# Side-chain swaps in a minibinder against a Streptomyces AraC family regulator

The target was an AraC family transcriptional regulator from Streptomyces.

Target sequence: MAGPHHHAYVWLGSGDVLVKPGDAHRRPDHPEFRSAQVMPLECADWLLKPAARIEATFDEAKEGAEWYAGQLARYAELFVGASMPDPLYEETVRALAAGEDRVGGWWVSGGRFLSLNLIACSPHRVRPEYTCPQR

Starting minibinder sequence: DLTEDEADELVDAIQRVFADLGADVSVIEGNQFKMVIAVFPDGRALAFNLNRRRDDDGIHYDLEVVPLPR

Co-folded model of the target and the binder:
Amino acid sequence: MAGPHHHAYVWLGSGDVLVKPGDAHRRPDHPEFRSAQVMPLECADWLLKPAARIEATFDEAKEGAEWYAGQLARYAELFVGASMPDPLYEETVRALAAGEDRVGGWWVSGGRFLSLNLIACSPHRVRPEYTCPQR
Amino acid sequence: DLTEDEADELVDAIQRVFADLGADVSVIEGNQFKMVIAVFPDGRALAFNLNRRRDDDGIHYDLEVVPLPR
Repeated sequence: MAGPHHHAYVWLGSGDVLVKPGDAHRRPDHPEFRSAQVMPLECADWLLKPAARIEATFDEAKEGAEWYAGQLARYAELFVGASMPDPLYEETVRALAAGEDRVGGWWVSGGRFLSLNLIACSPHRVRPEYTCPQR
Repeated sequence: DLTEDEADELVDAIQRVFADLGADVSVIEGNQFKMVIAVFPDGRALAFNLNRRRDDDGIHYDLEVVPLPR
């Protein structure tokens, strides 16, 4: 993808992984960062993960917002006893069209954390030096 | 429910309070959520998850406190 776009990332994992001491492998400086399955501490650092971690890529804001809402629907059964999060479709379209990220995170059933990520690329606003992982 | 600045102030306050109580405190932030995890010496943990949403009054954060499985 040559122009501005967004990469989509999903992380669903145990809260035990998030609370363990020694989170250095979740930072790009650590030699195990690229192989670590757990989500990075900084959302922009998703772009430093191997391209295989990308779930989808969008160059149109509406398509990214549709993916985000569809993922919430896909995981709906994990939100036991709680209201489903609002995907905030119009806000998501505006954010993506402006070249911003769209990142949500929720505790779900079984002590797990779900994170849905649309990360701006070429450029990322906060980390414009990061290159596209699909090049 | 909280504004962006109030959410940032709350994250800082949680860090200070729980660090003073002897917890090991971690922070995870994205542009649509902030999370503080406090782990106590006896192994109990709490996550403070602040989720961004928009309604008729604008953009704000809702706090959810989650005991972590032990």

All structures and all effects on binding were computed predictions, not measurements.

## The binder's loop at position 31 and strand 3

The first mutant, N31D+R54I, had a strongly positive predicted binding outlook relative to the starting design. The starting design could not be placed reliably on the target, whereas the mutant adopted a defined position. In a binder loop, D31 lay against target R102, formed a salt bridge with it and hydrogen-bonded to the backbone of target V103, in part through its own main chain. On strand 3, I54 rested on target L88 and E91. A carboxylate suits a neighbouring arginine, as an aliphatic side chain suits a leucine, but this comparison could not divide the credit. Both swaps were carried forward, and the mutant became the incumbent, the best design so far and the parent of the next mutants.

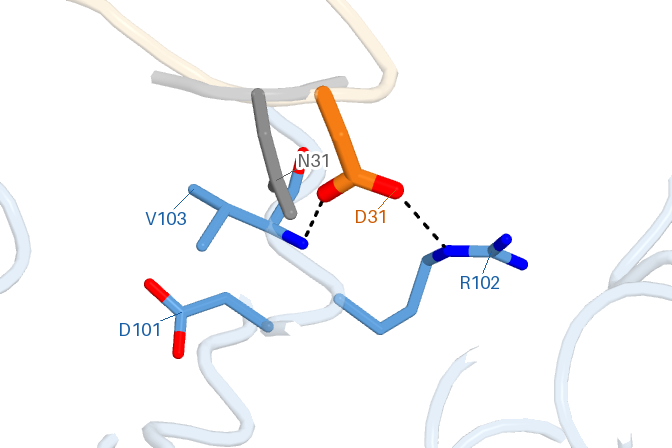
N31D near target D101, R102 and V103, with the old side chain in gray, the new one in orange and target residues in blue. Each close-up shows one of several predicted models, with close polar atoms joined by dashes; only those that persist from model to model count as bonds in the text.

The affinity of R52Q was estimated to be lower than that of the incumbent. On strand 3, binder R52 had formed a salt bridge with target E91, although it also sat near the like charge of target R102. Q52 only grazed target L88 and R102. The binder loop changed too: D31 traded its salt bridge with R102 for a hydrogen bond to that residue's backbone, and Q32 shifted its packing from target V103 to target Y68, with which it also hydrogen-bonded. The lost charge pairing probably outweighed any relief of repulsion, and R52 was retained.

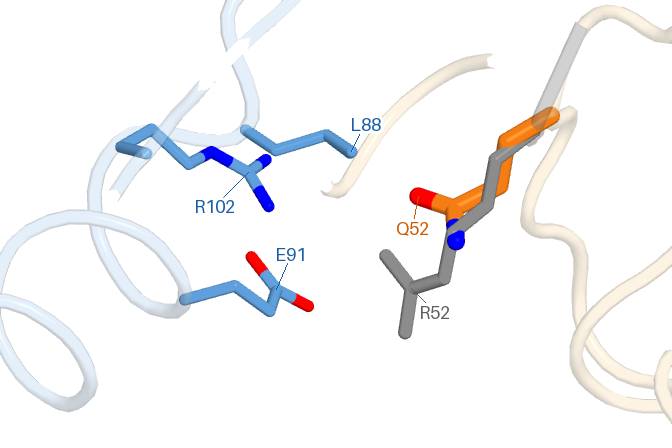
R52Q with target L88, E91 and R102.

## Strand 1 and neighbouring parts of the interface

S26D+I28R was predicted to bind far less tightly than the incumbent. Both positions lay on strand 1, where S26 had brushed target D23 and I28 had made hydrophobic contact with target M39 and L41. The mutant had no reliable bound arrangement. An aspartate near D23 may have been repelled, or the bulky arginine may have fitted poorly, but neither swap was tested alone. Both were discarded.

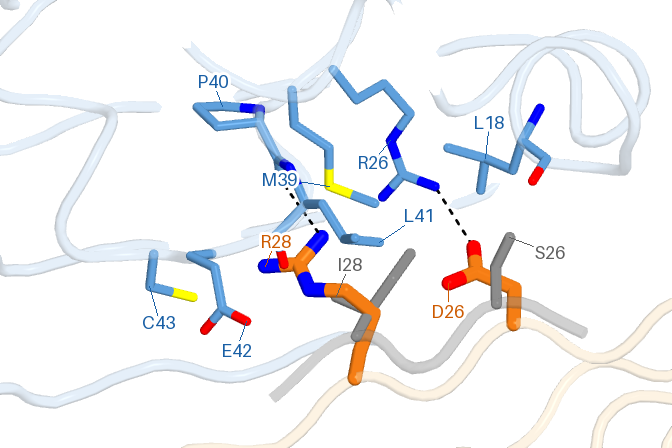
S26D+I28R, with target residues including R26, M39, P40 and L41.

For I28K, the predicted binding outlook was neutral. K28 kept the contact that isoleucine had made with target M39 and, in place of packing against L41, hydrogen-bonded to the backbone of target P40 and L41. Binder N49 also gained a hydrogen bond to target W107. Lysine's hydrocarbon stem and polar tip apparently compensated for the missing isoleucine, so positive charge at position 28 was unlikely to explain the preceding result by itself. The incumbent kept I28.

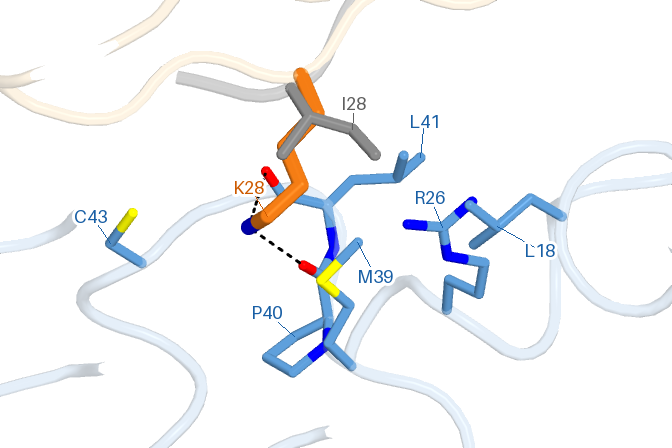
I28K, with target residues including M39, P40 and L41.

The estimated affinity of I37E+A47L fell far below the incumbent's. I37, on strand 2, had sat against L18 and V19 of a target helix, and A47, on strand 3, against target W107. The mutant could not be positioned with confidence. Glutamate would be costly to bury against nonpolar residues, and leucine might not fit where alanine had met the tryptophan ring. Either could have been responsible, and neither was kept.

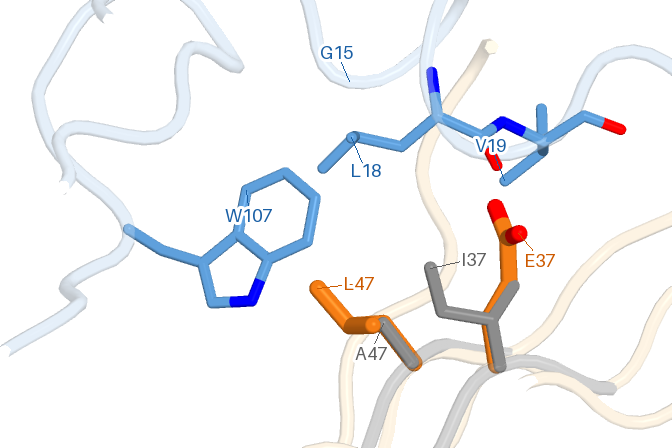
I37E+A47L superimposed on the earlier design's pose, with target G15, L18, V19 and W107.

D31W+M35L was expected to bind much less tightly than the incumbent. The swaps removed the carboxylate paired with target R102 and altered strand 2, where M35 had lain against target W107 and F113. No dependable complex emerged. Tryptophan cannot form a salt bridge, and branched leucine may follow aromatic surfaces less well than flexible methionine, although the separate effects were unresolved. The incumbent stood.

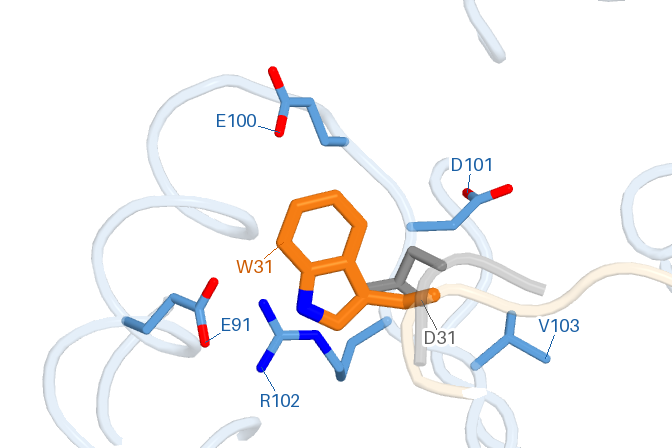
D31W superimposed on the earlier design's pose, with target residues including D101, R102 and V103.

The computed binding outlook for E29H was strongly negative. E29, on strand 1, had made only glancing contact with target L41 and C43, yet the mutant lacked a well-defined binding position. These sparse contacts did not explain so large an effect. The swap was dropped.

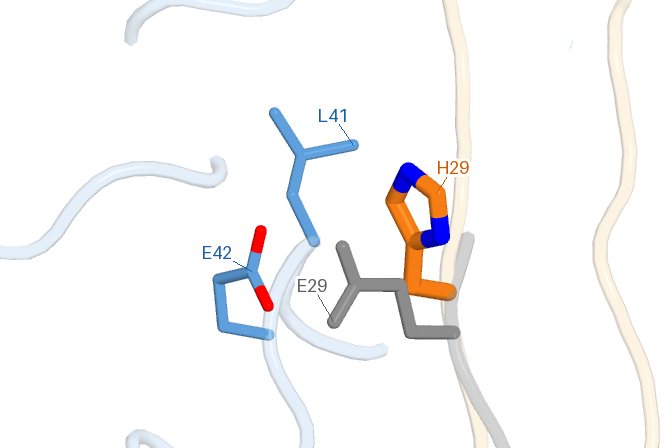
E29H with target L41 and E42.

E29P had a lower estimated affinity than the incumbent. Proline settled against target L41, which glutamate had scarcely reached, but the salt bridge between binder D31 and target R102 disappeared. Proline restricts the backbone and lacks the amide hydrogen used in strand pairing, so it may have disturbed the nearby loop. The added local contact did not appear to offset this, and E29 stayed.

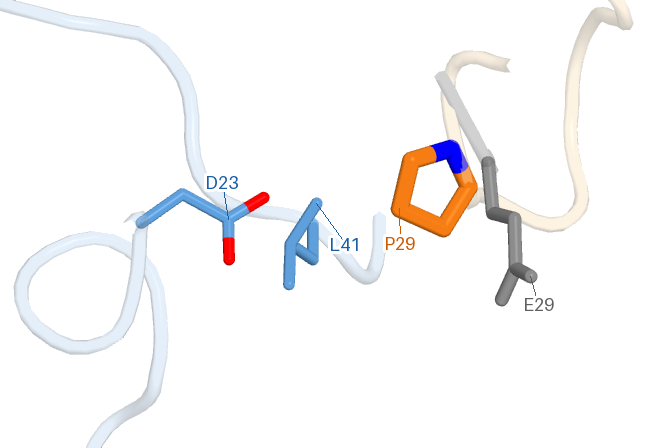
E29P with target D23 and L41, the old binder superimposed on the new pose.

## The surface facing target R102 to W107

D31M+N49L was predicted to hold the target far less tightly than the incumbent did. D31 had paired with target R102, while N49, on strand 3, had hydrogen-bonded to the backbone of target G105 and leaned on W107. With both side chains made nonpolar, no trustworthy placement remained. Methionine cannot replace the charge, nor leucine an amide's hydrogen bonding, so either swap might have removed an interaction that oriented the binder. Neither was adopted.

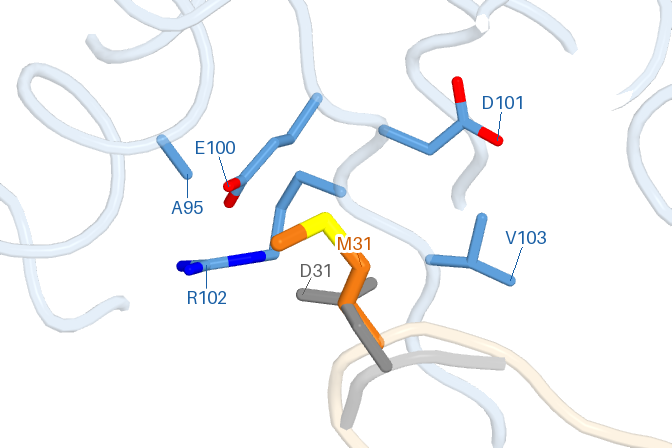
D31M superimposed on the earlier design's pose, with target residues including D101, R102 and V103.

The affinity of F33Y was estimated to be far lower than the incumbent's. On strand 2, binder F33 had covered target V103, G104, G105 and F113, where the glycines left the backbone accessible to a flat ring. Tyrosine added only a hydroxyl, yet the bound position became uncertain. The site may have offered that group neither room nor a hydrogen-bonding partner. F33 was retained.

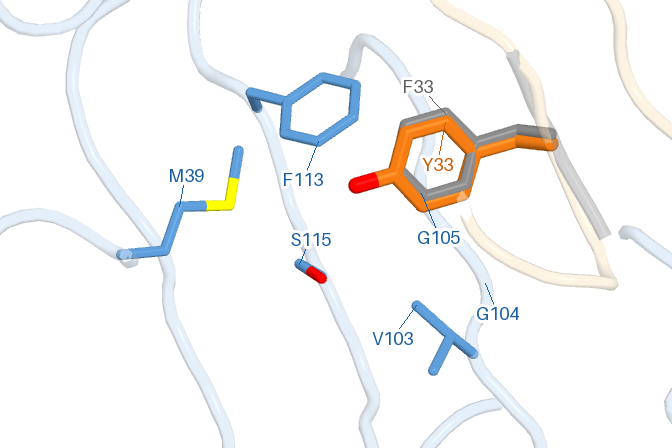
F33Y, with target residues including V103, G104, G105 and F113.

Taken together, S26H+F33T was expected to bind much more weakly than the incumbent. S26 had been at the margin, just reaching target D23, whereas F33 had been in broad contact with the target strand. The mutant was not reliably placed. Small, polar threonine could hardly cover the same surface and was the more plausible cause, though a contribution from histidine could not be excluded. Both swaps were set aside.

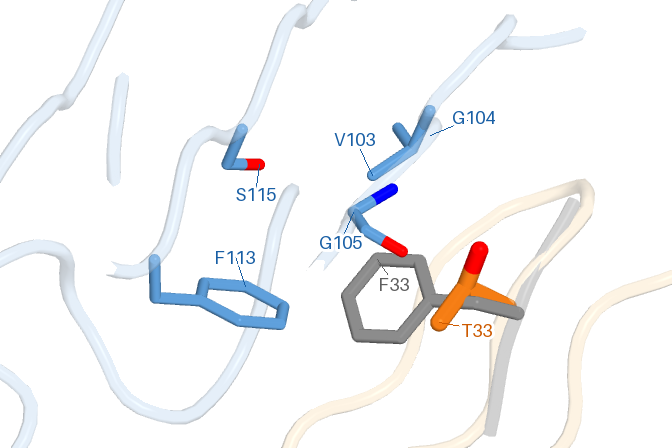
F33T superimposed on the earlier design's pose, with target V103, G104, G105, F113 and S115.

F33L+R52H had a negative predicted binding outlook. L33 still touched target V103 and G105 but no longer reached G104 or F113. H52 rested on target L88, without the salt bridge that arginine had made to E91. Binder I28 also lost its packing against target M39, and binder Q32 against target V103 and G104. Leucine seemed to fill the phenylalanine site only partly, but the change at position 52 could also have accounted for the decline. The incumbent was unchanged.

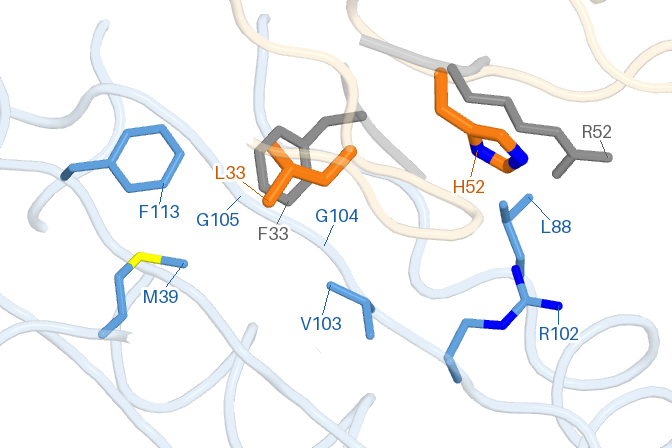
F33L+R52H, with target residues including L88, V103, G104, G105 and F113.

The estimated affinity of D31Y was far below that of the incumbent. Aspartate's links to target R102 and V103 gave way to a complex with no dependable geometry. Unlike the earlier replacements of D31, this swap was made alone, showing that a change here was enough to undo the predicted interface. The tyrosine, tryptophan and methionine results were all consistent with a need for a compact, negatively charged residue beside R102. D31 was kept.

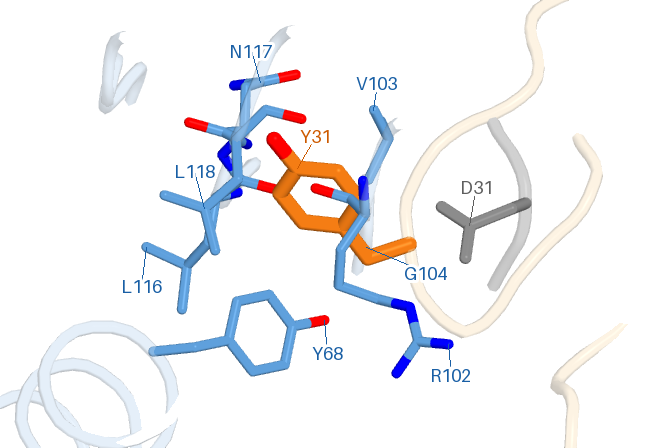
D31Y superimposed on the earlier design's pose, with target residues including Y68, R102, V103 and G104.

Taken alone, F33M was predicted to bind far less tightly than the incumbent. Without the ring that had spanned target V103 to G105 and F113, the binder found no convincing position. Hydrophobic character alone therefore seemed insufficient, and the flat, rigid shape of phenylalanine probably mattered. The contacts did not reveal why the leucine-containing mutant had kept a defined position when this one did not. The swap was rejected.

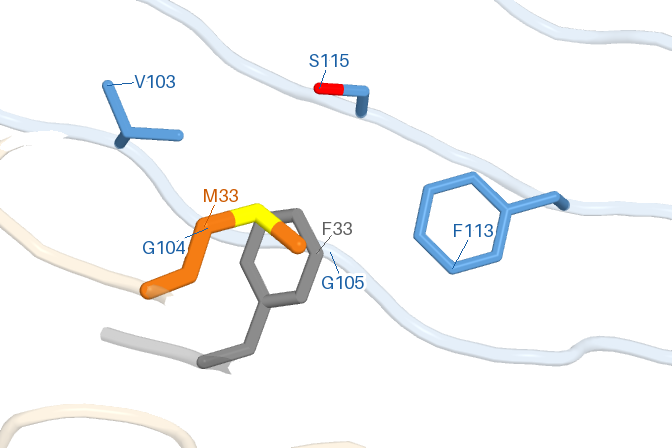
F33M with target V103, G104, G105, F113 and S115.

## Strands 2 to 4 and the target's helices and aromatic residues

For L68F, the predicted binding outlook was strongly positive. Binder L68, on strand 4, had contacted target V19 and W107. F68 preserved those contacts and extended to target G15, while binder V39 gained contact with target P21. The larger ring probably filled space left open by the glycine, joining the target's helix and tryptophan in a more continuous nonpolar interface. This mutant became the incumbent, carrying N31D+R54I+L68F.

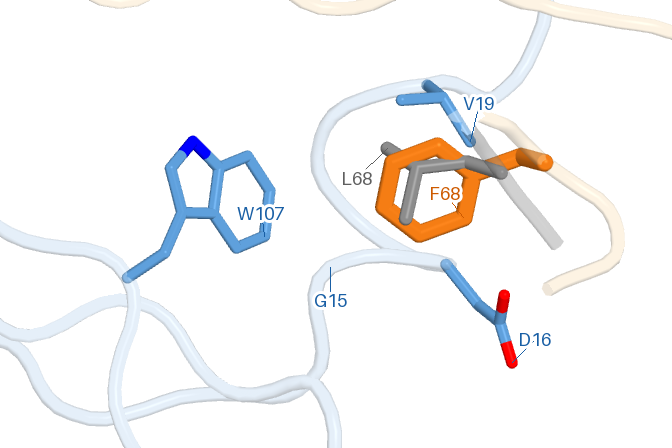
L68F with target G15, D16, V19 and W107.

When F33M was made in this new background, its affinity was estimated to be far lower than the incumbent's. F33 had still covered target V103, G104, G105 and F113, and methionine again left the binder without a reliable placement. Better packing at binder position 68 evidently could not make up for the loss of this ring, so F33 remained.

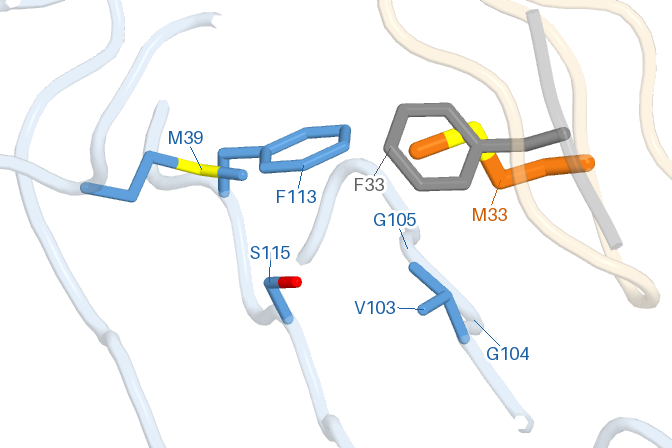
F33M, with target residues including M39, V103, G104, G105 and F113.

A45E was expected to bind much less tightly than the incumbent. The methyl group of A45, on strand 3, had met target V19, a residue also contacted by binder I37, V39 and F68. The mutant gave no credible bound arrangement. A longer, charged side chain probably could not be accommodated in this hydrophobic cluster, although size and charge were not tested separately. A45 was retained.

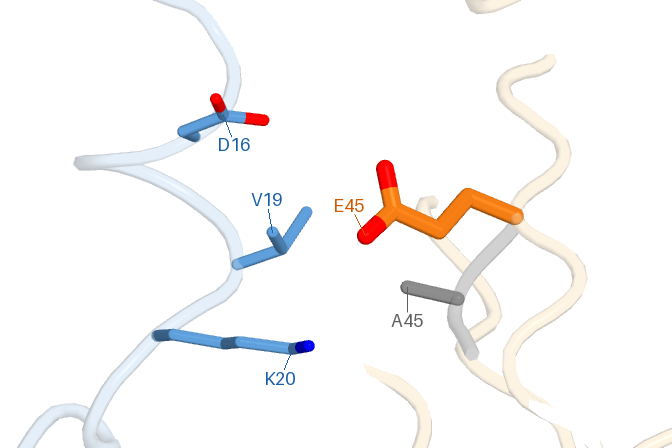
A45E with target D16, V19 and K20.

The computed binding outlook for F33Y+M35K was strongly negative. These strand 2 positions had jointly contacted target F113, with F33 extending over V103 to G105 and M35 reaching W107. After the swaps, the binder's position was unresolved. F33Y alone had been similarly damaging in the previous incumbent, so the result said little about lysine, even though a charge might be poorly tolerated at a packed site. Neither swap was carried forward.

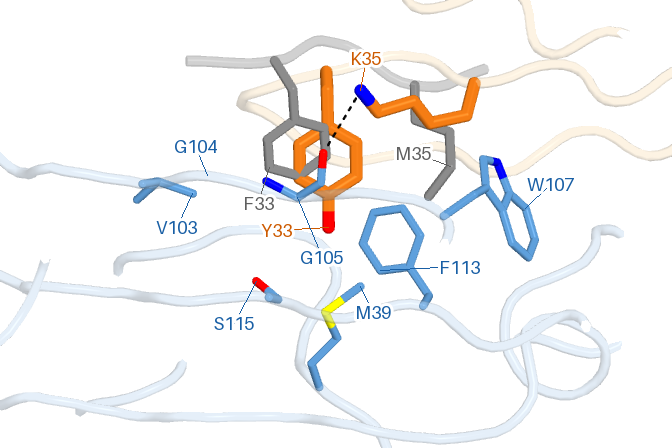
F33Y+M35K, with target residues including V103, G104, G105, W107 and F113.

I54R had a neutral predicted binding outlook. This return to the starting residue exchanged isoleucine's contact with target L88 for a salt bridge with target E91, and binder Q32 ceased to rest against target G104. Position 54 thus appeared able to use either a nonpolar or a charged partner on the target. The result also suggested that N31D had supplied most of the first mutant's gain, with the caveat that the reversal was made in the presence of F68. The incumbent kept I54.

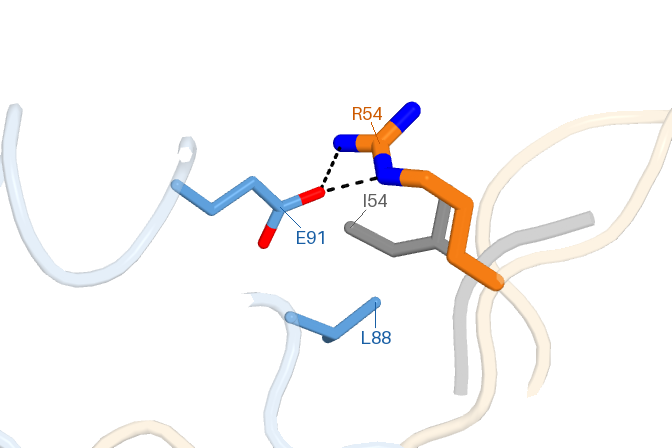
I54R with target L88 and E91.

## The whole interface

The best design overall was N31D+R54I+L68F, which had a confidently modelled interface and was predicted to bind far better than the starting design.

Final sequence: DLTEDEADELVDAIQRVFADLGADVSVIEGDQFKMVIAVFPDGRALAFNLNRRIDDDGIHYDLEVVPFPR

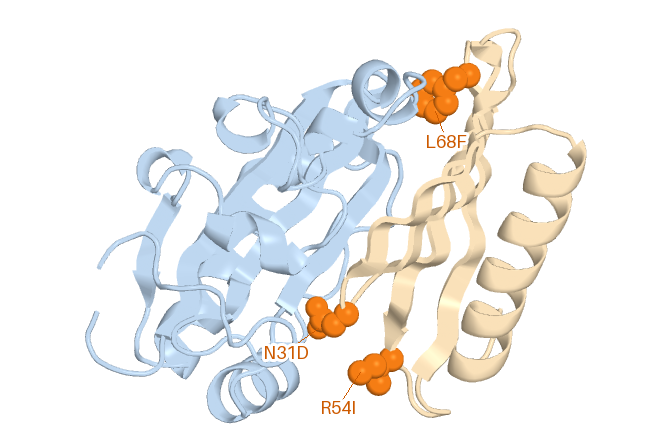
The final complex, with the target in pale blue, the binder in pale orange and side chains that differ from the start as orange spheres.

The predictions favored a binder that met the target strand from R102 to G105 with both polar and aromatic groups. Aspartate at binder position 31 paired with R102, and phenylalanine at 33 covered the glycines and F113. Binder D31 and Q32 hydrogen-bonded to the backbone of target V103, and binder N49 and N51 to that of G105. Nearby, arginine at 52 was favored opposite target E91.

Around target V19 and W107, the predictions favored close nonpolar packing. Phenylalanine at binder position 68 was much preferred to leucine, and alanine at 45 to glutamate. Binder M35, I37, V39 and A47 added to this surface, although none was varied alone. There was more latitude at position 28, which accepted isoleucine or lysine, and at 54, which accepted isoleucine or arginine.

The changes to avoid, on these predictions, were large uncharged residues at 31, any of the tested substitutes for phenylalanine at 33, acidic side chains facing target V19, and loss of the arginine at 52. Histidine and proline at 29 were also disfavored, even though the glutamate they replaced made little contact with the target.